# Side-chain changes in a minibinder designed against UPF0235 protein EYQ81_13020

The starting design was an 82-residue minibinder that lay against its target, the alphaproteobacterial UPF0235 protein EYQ81_13020, mainly through its second helix. All structures and binding effects described here were predicted by computation, and none was measured.

Target sequence: MPTFQLPFTIRGDRVRVLVRVTPKASRIEVSGTELGADGRTYLKVRVTTASENGKANRAVIKLLAKLWGAEVTLISGATARLKALVISGDATSQLRHLQEWLKQHQTGAH

Starting design: SITAKEMIELLKKVLPKLALKIRETELAGDFEAFDFYQEHYPRFNDMLEDLQEMLANGDPKADKVAADFYNEHKDFIDKMLQ

Co-folded model of the target and the binder:
């Protein structure tokens, strides 16, 4: 898929992920992707916690680290709904795995 | 001091310029500048969304929130709009 349609890009030696976080949701989940007003694609993430005191950040990091089996680090948007994260591991290998994960996740019923 | 409605109009002008700077610096490989602009975009986007929601709900704090944000970011806003 073209990179402008994915929330994952290679930045240096790591994969960067763009997310949009919805706090105080009814359940914790990844709920698809969304094209932002800036022309970039964001992975939509819902968390049940409030946004105060970094609770939403920890919930997002914990969820994605579990889903992807990798260390996830917040690099921008600590107090915002739009966030950028960096994913551990070899960038080329991780990008391929995350693209496949997203493809399977977006098709849902498979 | 600036009102919520006035700050919304400024944000509608600043956010596209921020998005353009992020795109330009990324394409140029100027990642120090890219990181600088990327740090600002989420905060400004949140402020626009928050002020719009506050006005829609009749929240009496909207003008104070807008004024505080403007005072904190005035120099940056002025630079982006010049």

The site was an arginine-rich stretch of strands and loops. On binder helix 2, Asp35 formed a salt bridge with target Arg11, while Asp46, Glu49 and Asp50 gathered around target Arg81. Between them, binder Tyr41, Pro42 and Asn45 rested against target Leu82. From helix 1, Ala19 met target Asp38 and Glu26 paired with target Arg16. This design was the first lead, and each candidate was made from, and compared with, the current lead.

## 1. Tyr41→Leu

Tyr41→Leu, in helix 2, was predicted to stabilize the complex greatly. The tyrosine had contacted target Asp38 and Leu82, whereas leucine kept only Asp38. The binder shifted, bringing its Leu15 against target Ala37 and Asp38 and its Ala19 against target Arg40, at the expense of contacts that included the salt bridge to target Arg11. Removing the ring may have let the helices settle more comfortably. This candidate became the current lead.

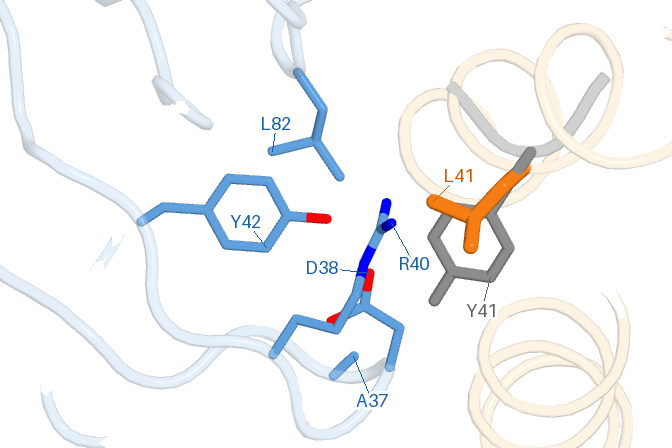
Tyr41→Leu near target Asp38 and Leu82, with the old side chain in gray, the new one in orange and target residues in blue. Only one of the repeated predictions is pictured each time, with dashes for its possible hydrogen bonds; the text counts only contacts that most of the models share.

## 2. Asp46→Asn

With Asp46→Asn, the candidate was expected to be a much weaker binder. In the lead, this helix 2 aspartate lay against target Ala80 and Arg81, making a salt bridge to the arginine and a hydrogen bond to its backbone. Asparagine has a similar shape but no charge, which may have mattered in this setting. The variant could not be placed reliably, so its contacts were unknown.

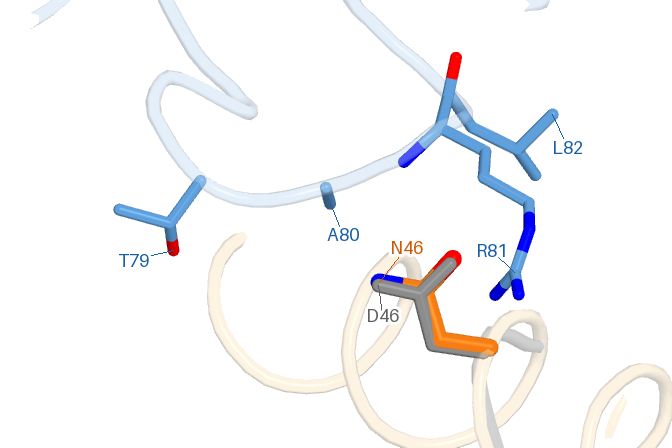
Asp46→Asn laid onto the earlier design's pose, beside target Ala80 and Arg81.

## 3. Ile22→Val + Leu41→Tyr + Pro42→Phe

Together, Ile22→Val + Leu41→Tyr + Pro42→Phe were predicted to destabilize the complex severely. Ile22, in helix 1, had only grazed target Arg40, while Leu41 and Pro42 had met target Asp38 and Gly77, respectively. No dependable binding arrangement emerged. Adjacent aromatic rings might have crowded the interface, but the loss could not be assigned to any one mutation.

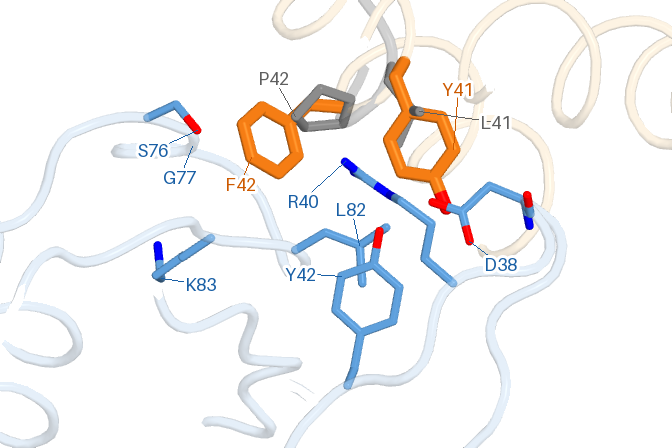
Pro42→Phe and Leu41→Tyr laid onto the earlier design's pose, near target Asp38, Gly77 and Leu82.

## 4. Pro42→Phe

On its own, Pro42→Phe gave a candidate expected to be a far weaker binder. Where proline had rested on target Gly77, the ring also reached target Ser76, Leu82, Lys83 and Ala84. The binder moved, however, and its Asp46 and Glu49 stopped packing against target Arg81. In this background, accommodating the ring apparently cost more than its wider contact returned.

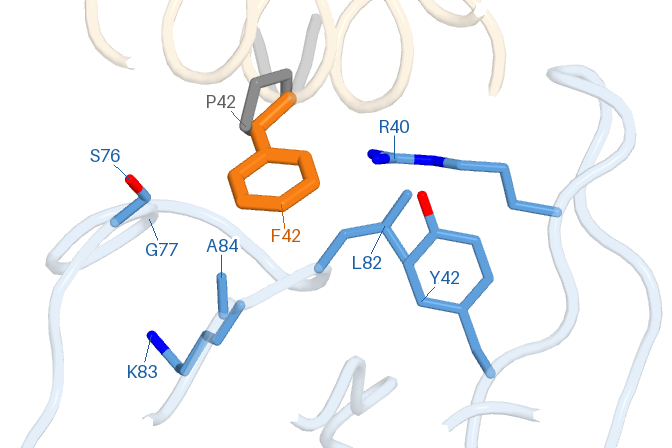
Pro42→Phe among target Ser76, Gly77, Leu82, Lys83 and Ala84.

## 5. Glu49→Ala

A large destabilization of the complex was predicted for Glu49→Ala. This helix 2 glutamate had formed salt bridges with both Arg20 and Arg81 of the target, linking a strand to a loop. Alanine has neither the reach nor the charge to do so, which plausibly explained why the variant found no well-defined position on the target.

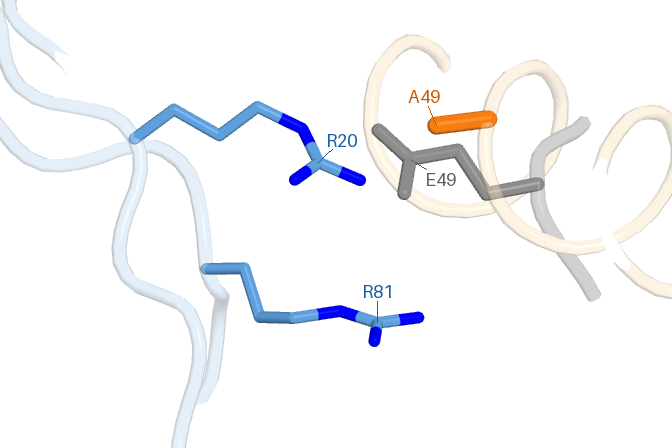
Glu49→Ala with target Arg20 and Arg81.

## 6. Phe31→Tyr + Gln38→Glu + Pro42→Phe

The helix 2 combination Phe31→Tyr + Gln38→Glu + Pro42→Phe was predicted to stabilize the complex. Phe31 had made no lasting target contact, but Tyr31 leaned on target Arg11. Gln38 had lain against target Ser76, whereas Glu38 formed salt bridges with target Arg16 and Arg40. Phe42 extended beyond target Gly77 to Tyr42, Ser76, Leu82 and Lys83.

As the binder shifted, its Asp35 regained target Arg11 and its Glu39 hydrogen-bonded to the backbone of target Gly77, while the helix 1 contacts gained in candidate 1 were lost. Phe42 had been unfavorable alone, so its effect seemed to depend on its companions, although their separate contributions were unresolved. All three mutations passed into the new lead.

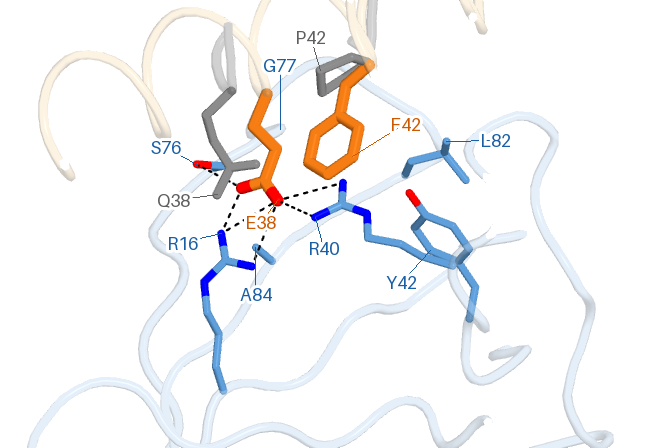
Pro42→Phe and Gln38→Glu near target Arg16, Arg40, Tyr42 and Leu82.

## 7. Asp35→Glu + Asp46→Thr + Glu49→Asp

The candidate carrying Asp35→Glu + Asp46→Thr + Glu49→Asp was expected to be a much weaker binder. All three original residues had made salt bridges to the target: Asp35 with Arg11, Asp46 with Arg81, and Glu49 with Arg20 and Arg81. The mutations lengthened one acid, removed another and shortened the third. Altered reach or lost charge could have been responsible, but the variant's placement was too uncertain to tell.

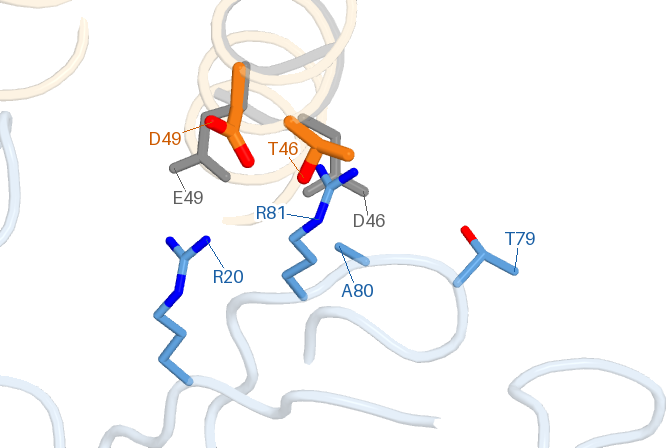
Asp46→Thr and Glu49→Asp laid onto the earlier design's pose, near target Arg20 and Arg81.

## 8. Asp46→Lys

Asp46→Lys was predicted to destabilize the complex. Lysine lay along target Thr79 and Ala80, giving up the aspartate's salt bridge and hydrogen bonds to target Arg81. Binder Glu53 picked up that arginine and binder Glu39 hydrogen-bonded to target Ser76, evidently without making up the difference. A long, positive side chain seemed poorly suited to this loop.

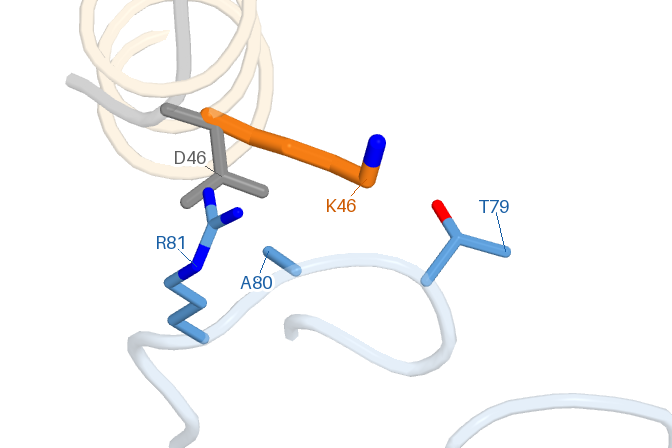
Asp46→Lys beside target Thr79, Ala80 and Arg81.

## 9. Leu41→Met

Leu41→Met left the predicted stability of the complex essentially unchanged. Methionine rested against target Asp38 as leucine had, suggesting that either medium-sized, nonaromatic side chain could fill this space. The current lead kept its leucine.

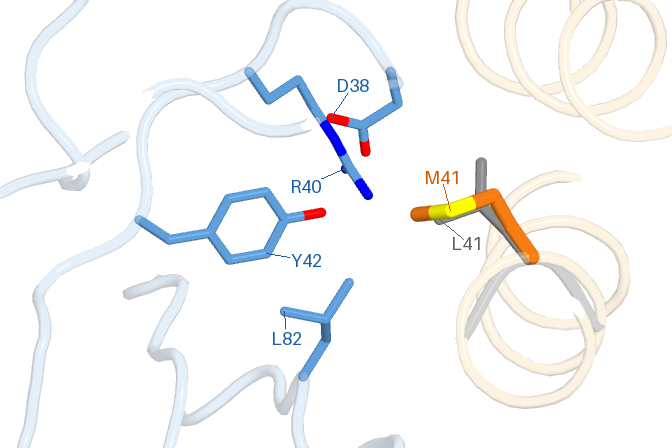
Leu41→Met near target Asp38, Arg40 and Leu82.

## 10. Glu38→Thr

After Glu38→Thr, the candidate was expected to bind about as well as the current lead. Threonine only brushed target Ser76, and the salt bridges to target Arg16 and Arg40 disappeared. Binder Phe42 and Asp46 also lost some packing, but binder Leu15 and Ala19 recovered their contacts with target Ala37, Asp38 and Arg40, perhaps in compensation. The charge thus appeared dispensable in this design, although the lead retained Glu38.

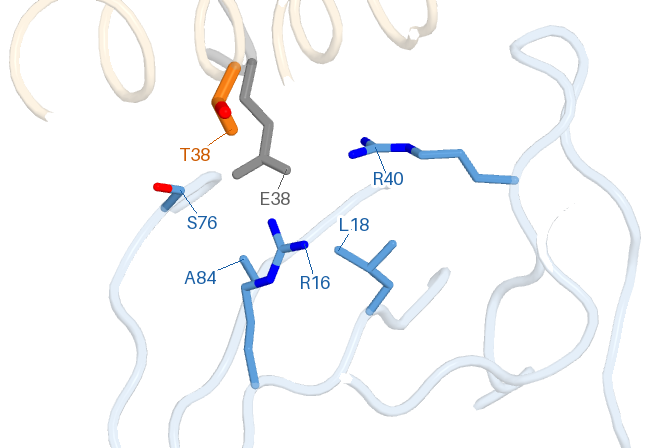
Glu38→Thr near target Arg16, Arg40 and Ser76.

## 11. Asp35→Ile

Asp35→Ile produced a candidate expected to be a stronger binder. It exchanged a salt bridge with target Arg11 for light contact with target Arg16, Ile75 and Ser76, and binder Glu38 came to rest against Ser76. These small changes did not clearly explain the gain. An exposed salt bridge can be worth little because both partners must shed water, so a nonpolar side chain may have suited this edge better. The candidate took over as the current lead.

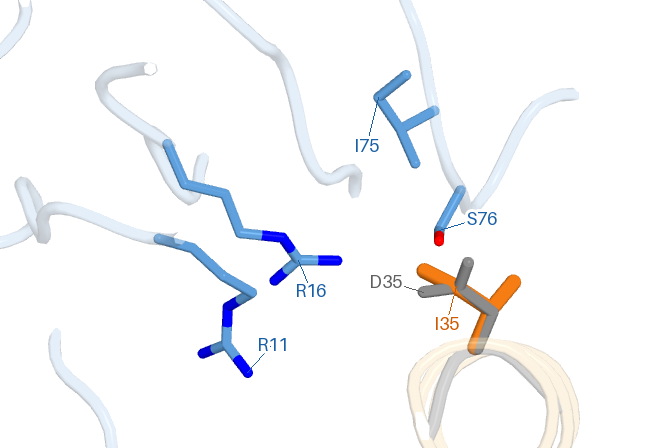
Asp35→Ile with target Arg11, Arg16, Ile75 and Ser76.

## 12. Glu38→Tyr

The complex was predicted to be strongly destabilized by Glu38→Tyr. Glutamate had paired with target Arg16 and Arg40 and hydrogen-bonded to target Ser76. Tyrosine instead lay against target Arg16 and Leu18, with a hydrogen bond to the arginine. Binder Phe42 lost target Tyr42, while helix 1 gained contacts with target Ala37 and Arg16. Since neutral threonine had been tolerated in the previous lead, bulk seemed a likelier cause than lost charge alone.

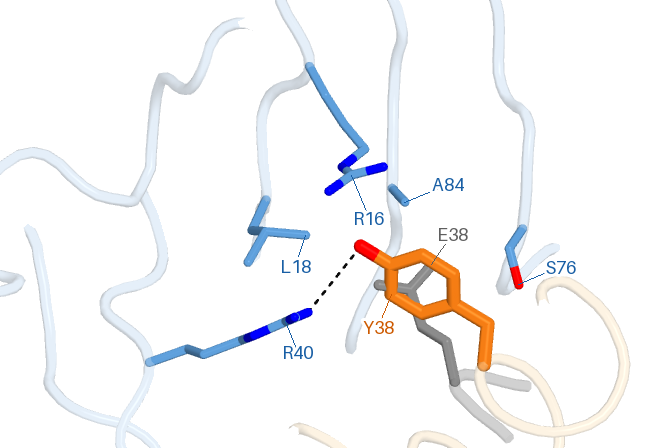
Glu38→Tyr near target Arg16, Leu18, Arg40 and Ser76.

## 13. Phe34→Ala + His40→Tyr + Arg43→Lys

No appreciable change in stability was predicted for Phe34→Ala + His40→Tyr + Arg43→Lys, all in helix 2. Phe34 had lain against target Arg11 and Arg16, whereas alanine scarcely reached Arg11. Binder positions 40 and 43 had no persistent target contact before or after. Renewed contacts from binder Leu15 and Ala19 may have offset the missing ring. None of these mutations was carried forward.

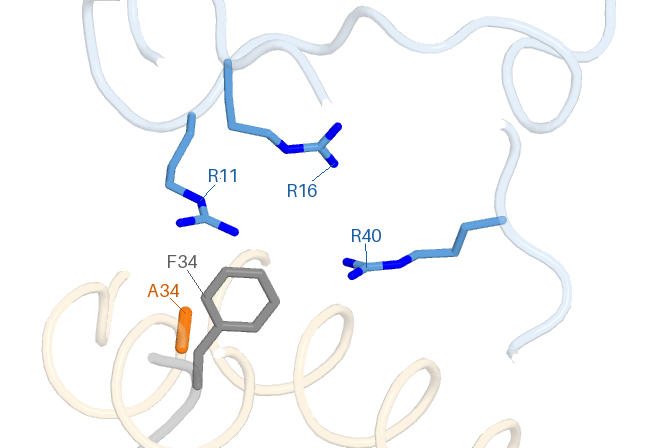
Phe34→Ala near target Arg11, Arg16 and Arg40.

## 14. Asp46→Ser

Asp46→Ser was expected to make the design a weaker binder. Serine kept the contact with target Ala80 and a hydrogen bond to the backbone of target Arg81, but lost the salt bridge and the packing against that arginine. Binder Glu49 and Glu53 made new contacts with Arg81. Even so, the short hydroxyl side chain appeared to engage the loop less fully than aspartate.

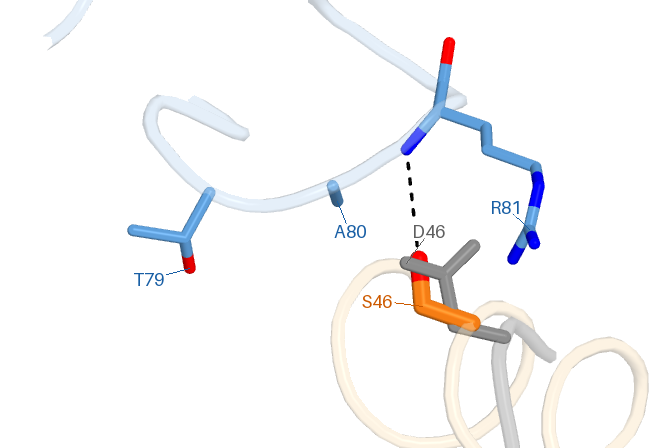
Asp46→Ser beside target Thr79, Ala80 and Arg81.

## 15. Glu26→Val

In helix 1, Glu26→Val was predicted to destabilize the complex. Both residues merely skimmed target Arg11, so the direct contact offered no explanation. Elsewhere, binder Leu15 and Ala19 gained contacts, while binder Glu38, Phe42 and Asp46 lost packing against target Ser76, Tyr42 and Arg81, respectively. The cause may have been indirect, such as reduced attraction to a positive surface or valine's poorer fit in a helix.

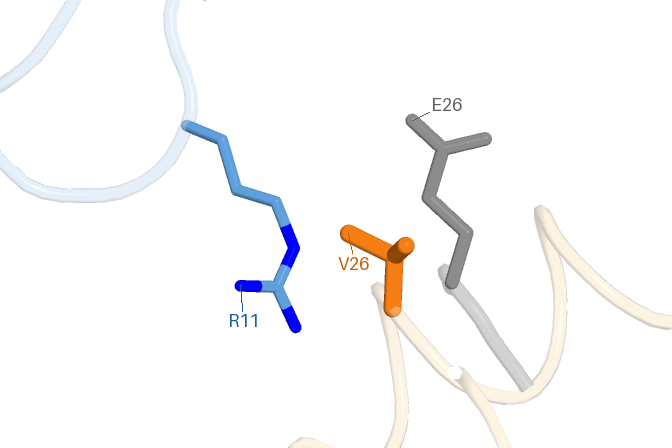
Glu26→Val with target Arg11.

## 16. Asp46→Asn

Introduced into the current lead, Asp46→Asn was predicted to leave the complex about as stable as before. Asparagine preserved the contact with target Ala80 and the backbone hydrogen bonds to target Arg81, and a further hydrogen bond replaced the salt bridge. The same mutation had carried a large predicted cost in candidate 2, so the intervening mutations may have made the charge less necessary. Asp46 stayed in the lead.

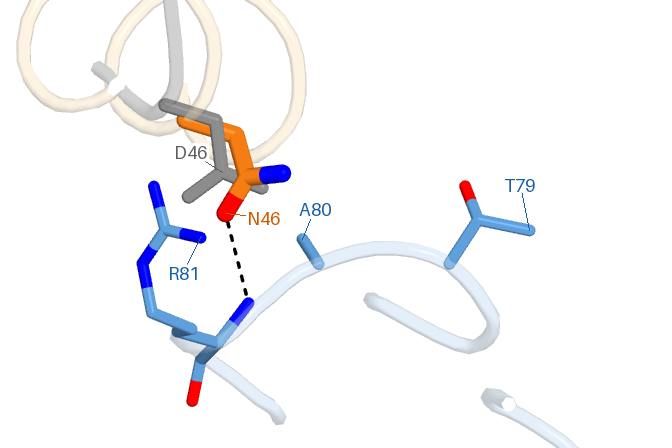
Asp46→Asn beside target Ala80, Arg81 and Leu82.

## 17. Glu26→Gln + Glu38→Ser + Asn45→Arg

With Glu26→Gln + Glu38→Ser + Asn45→Arg, a far weaker binder was expected. Glu26 had been just within reach of target Arg11, Glu38 had engaged target Arg16, Arg40 and Ser76, and Asn45 had rested on target Leu82. The variant had no trustworthy modelled position. Removing acids while adding an arginine plausibly worked against so positive a site, though no single mutation could be blamed.

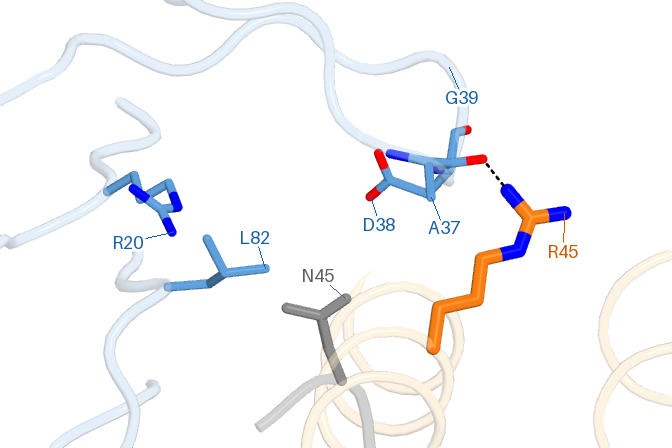
Asn45→Arg laid onto the earlier design's pose, near target Arg20, Asp38 and Leu82.

## What the predictions favored at this site

The best design overall was candidate 11, carrying Phe31→Tyr + Asp35→Ile + Gln38→Glu + Tyr41→Leu + Pro42→Phe. It was expected to be a much stronger binder than the starting design, and its interface was modelled with confidence.

Final design: SITAKEMIELLKKVLPKLALKIRETELAGDYEAFIFYEEHLFRFNDMLEDLQEMLANGDPKADKVAADFYNEHKDFIDKMLQ

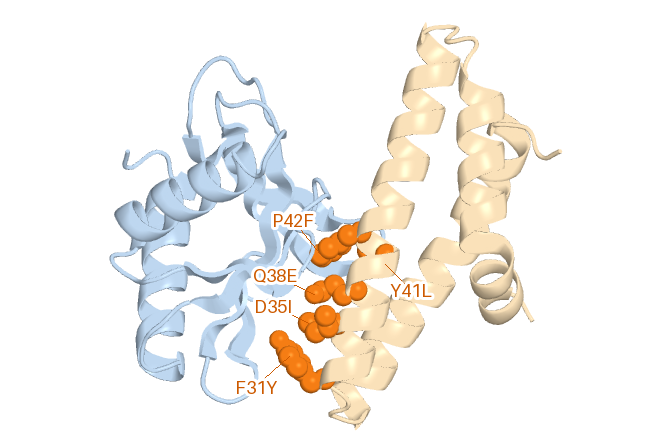
The whole final complex, with the target in pale blue, the binder in pale orange and side chains that differ from the start as orange spheres.

The predictions favored an interface carried by helix 2, with acidic residues facing target Arg20 and Arg81. Binder Glu49 spanned both arginines, with Asp50 also pairing with Arg81. Position 46 called for a compact side chain that hydrogen-bonded to the Arg81 loop: aspartate served throughout, and asparagine matched it only in the later background.

In the middle of the helix, the predictions favored leucine or methionine at binder position 41, against target Asp38. Phe42 covered the patch around target Gly77 and Leu82, next to binder Asn45, but was favored only when introduced with Tyr31 and Glu38. Position 38 accepted glutamate or, in the lead where it was tried, threonine. Toward target Arg11 and Arg16, the best design presented Tyr31 and Phe34, and isoleucine was preferred to aspartate at position 35 despite the lost salt bridge.

The changes to avoid, according to the predictions, were tyrosine at binder position 38 or 41, lysine or serine at 46, alanine at 49 and valine at 26, along with combinations that made the binding face more positive.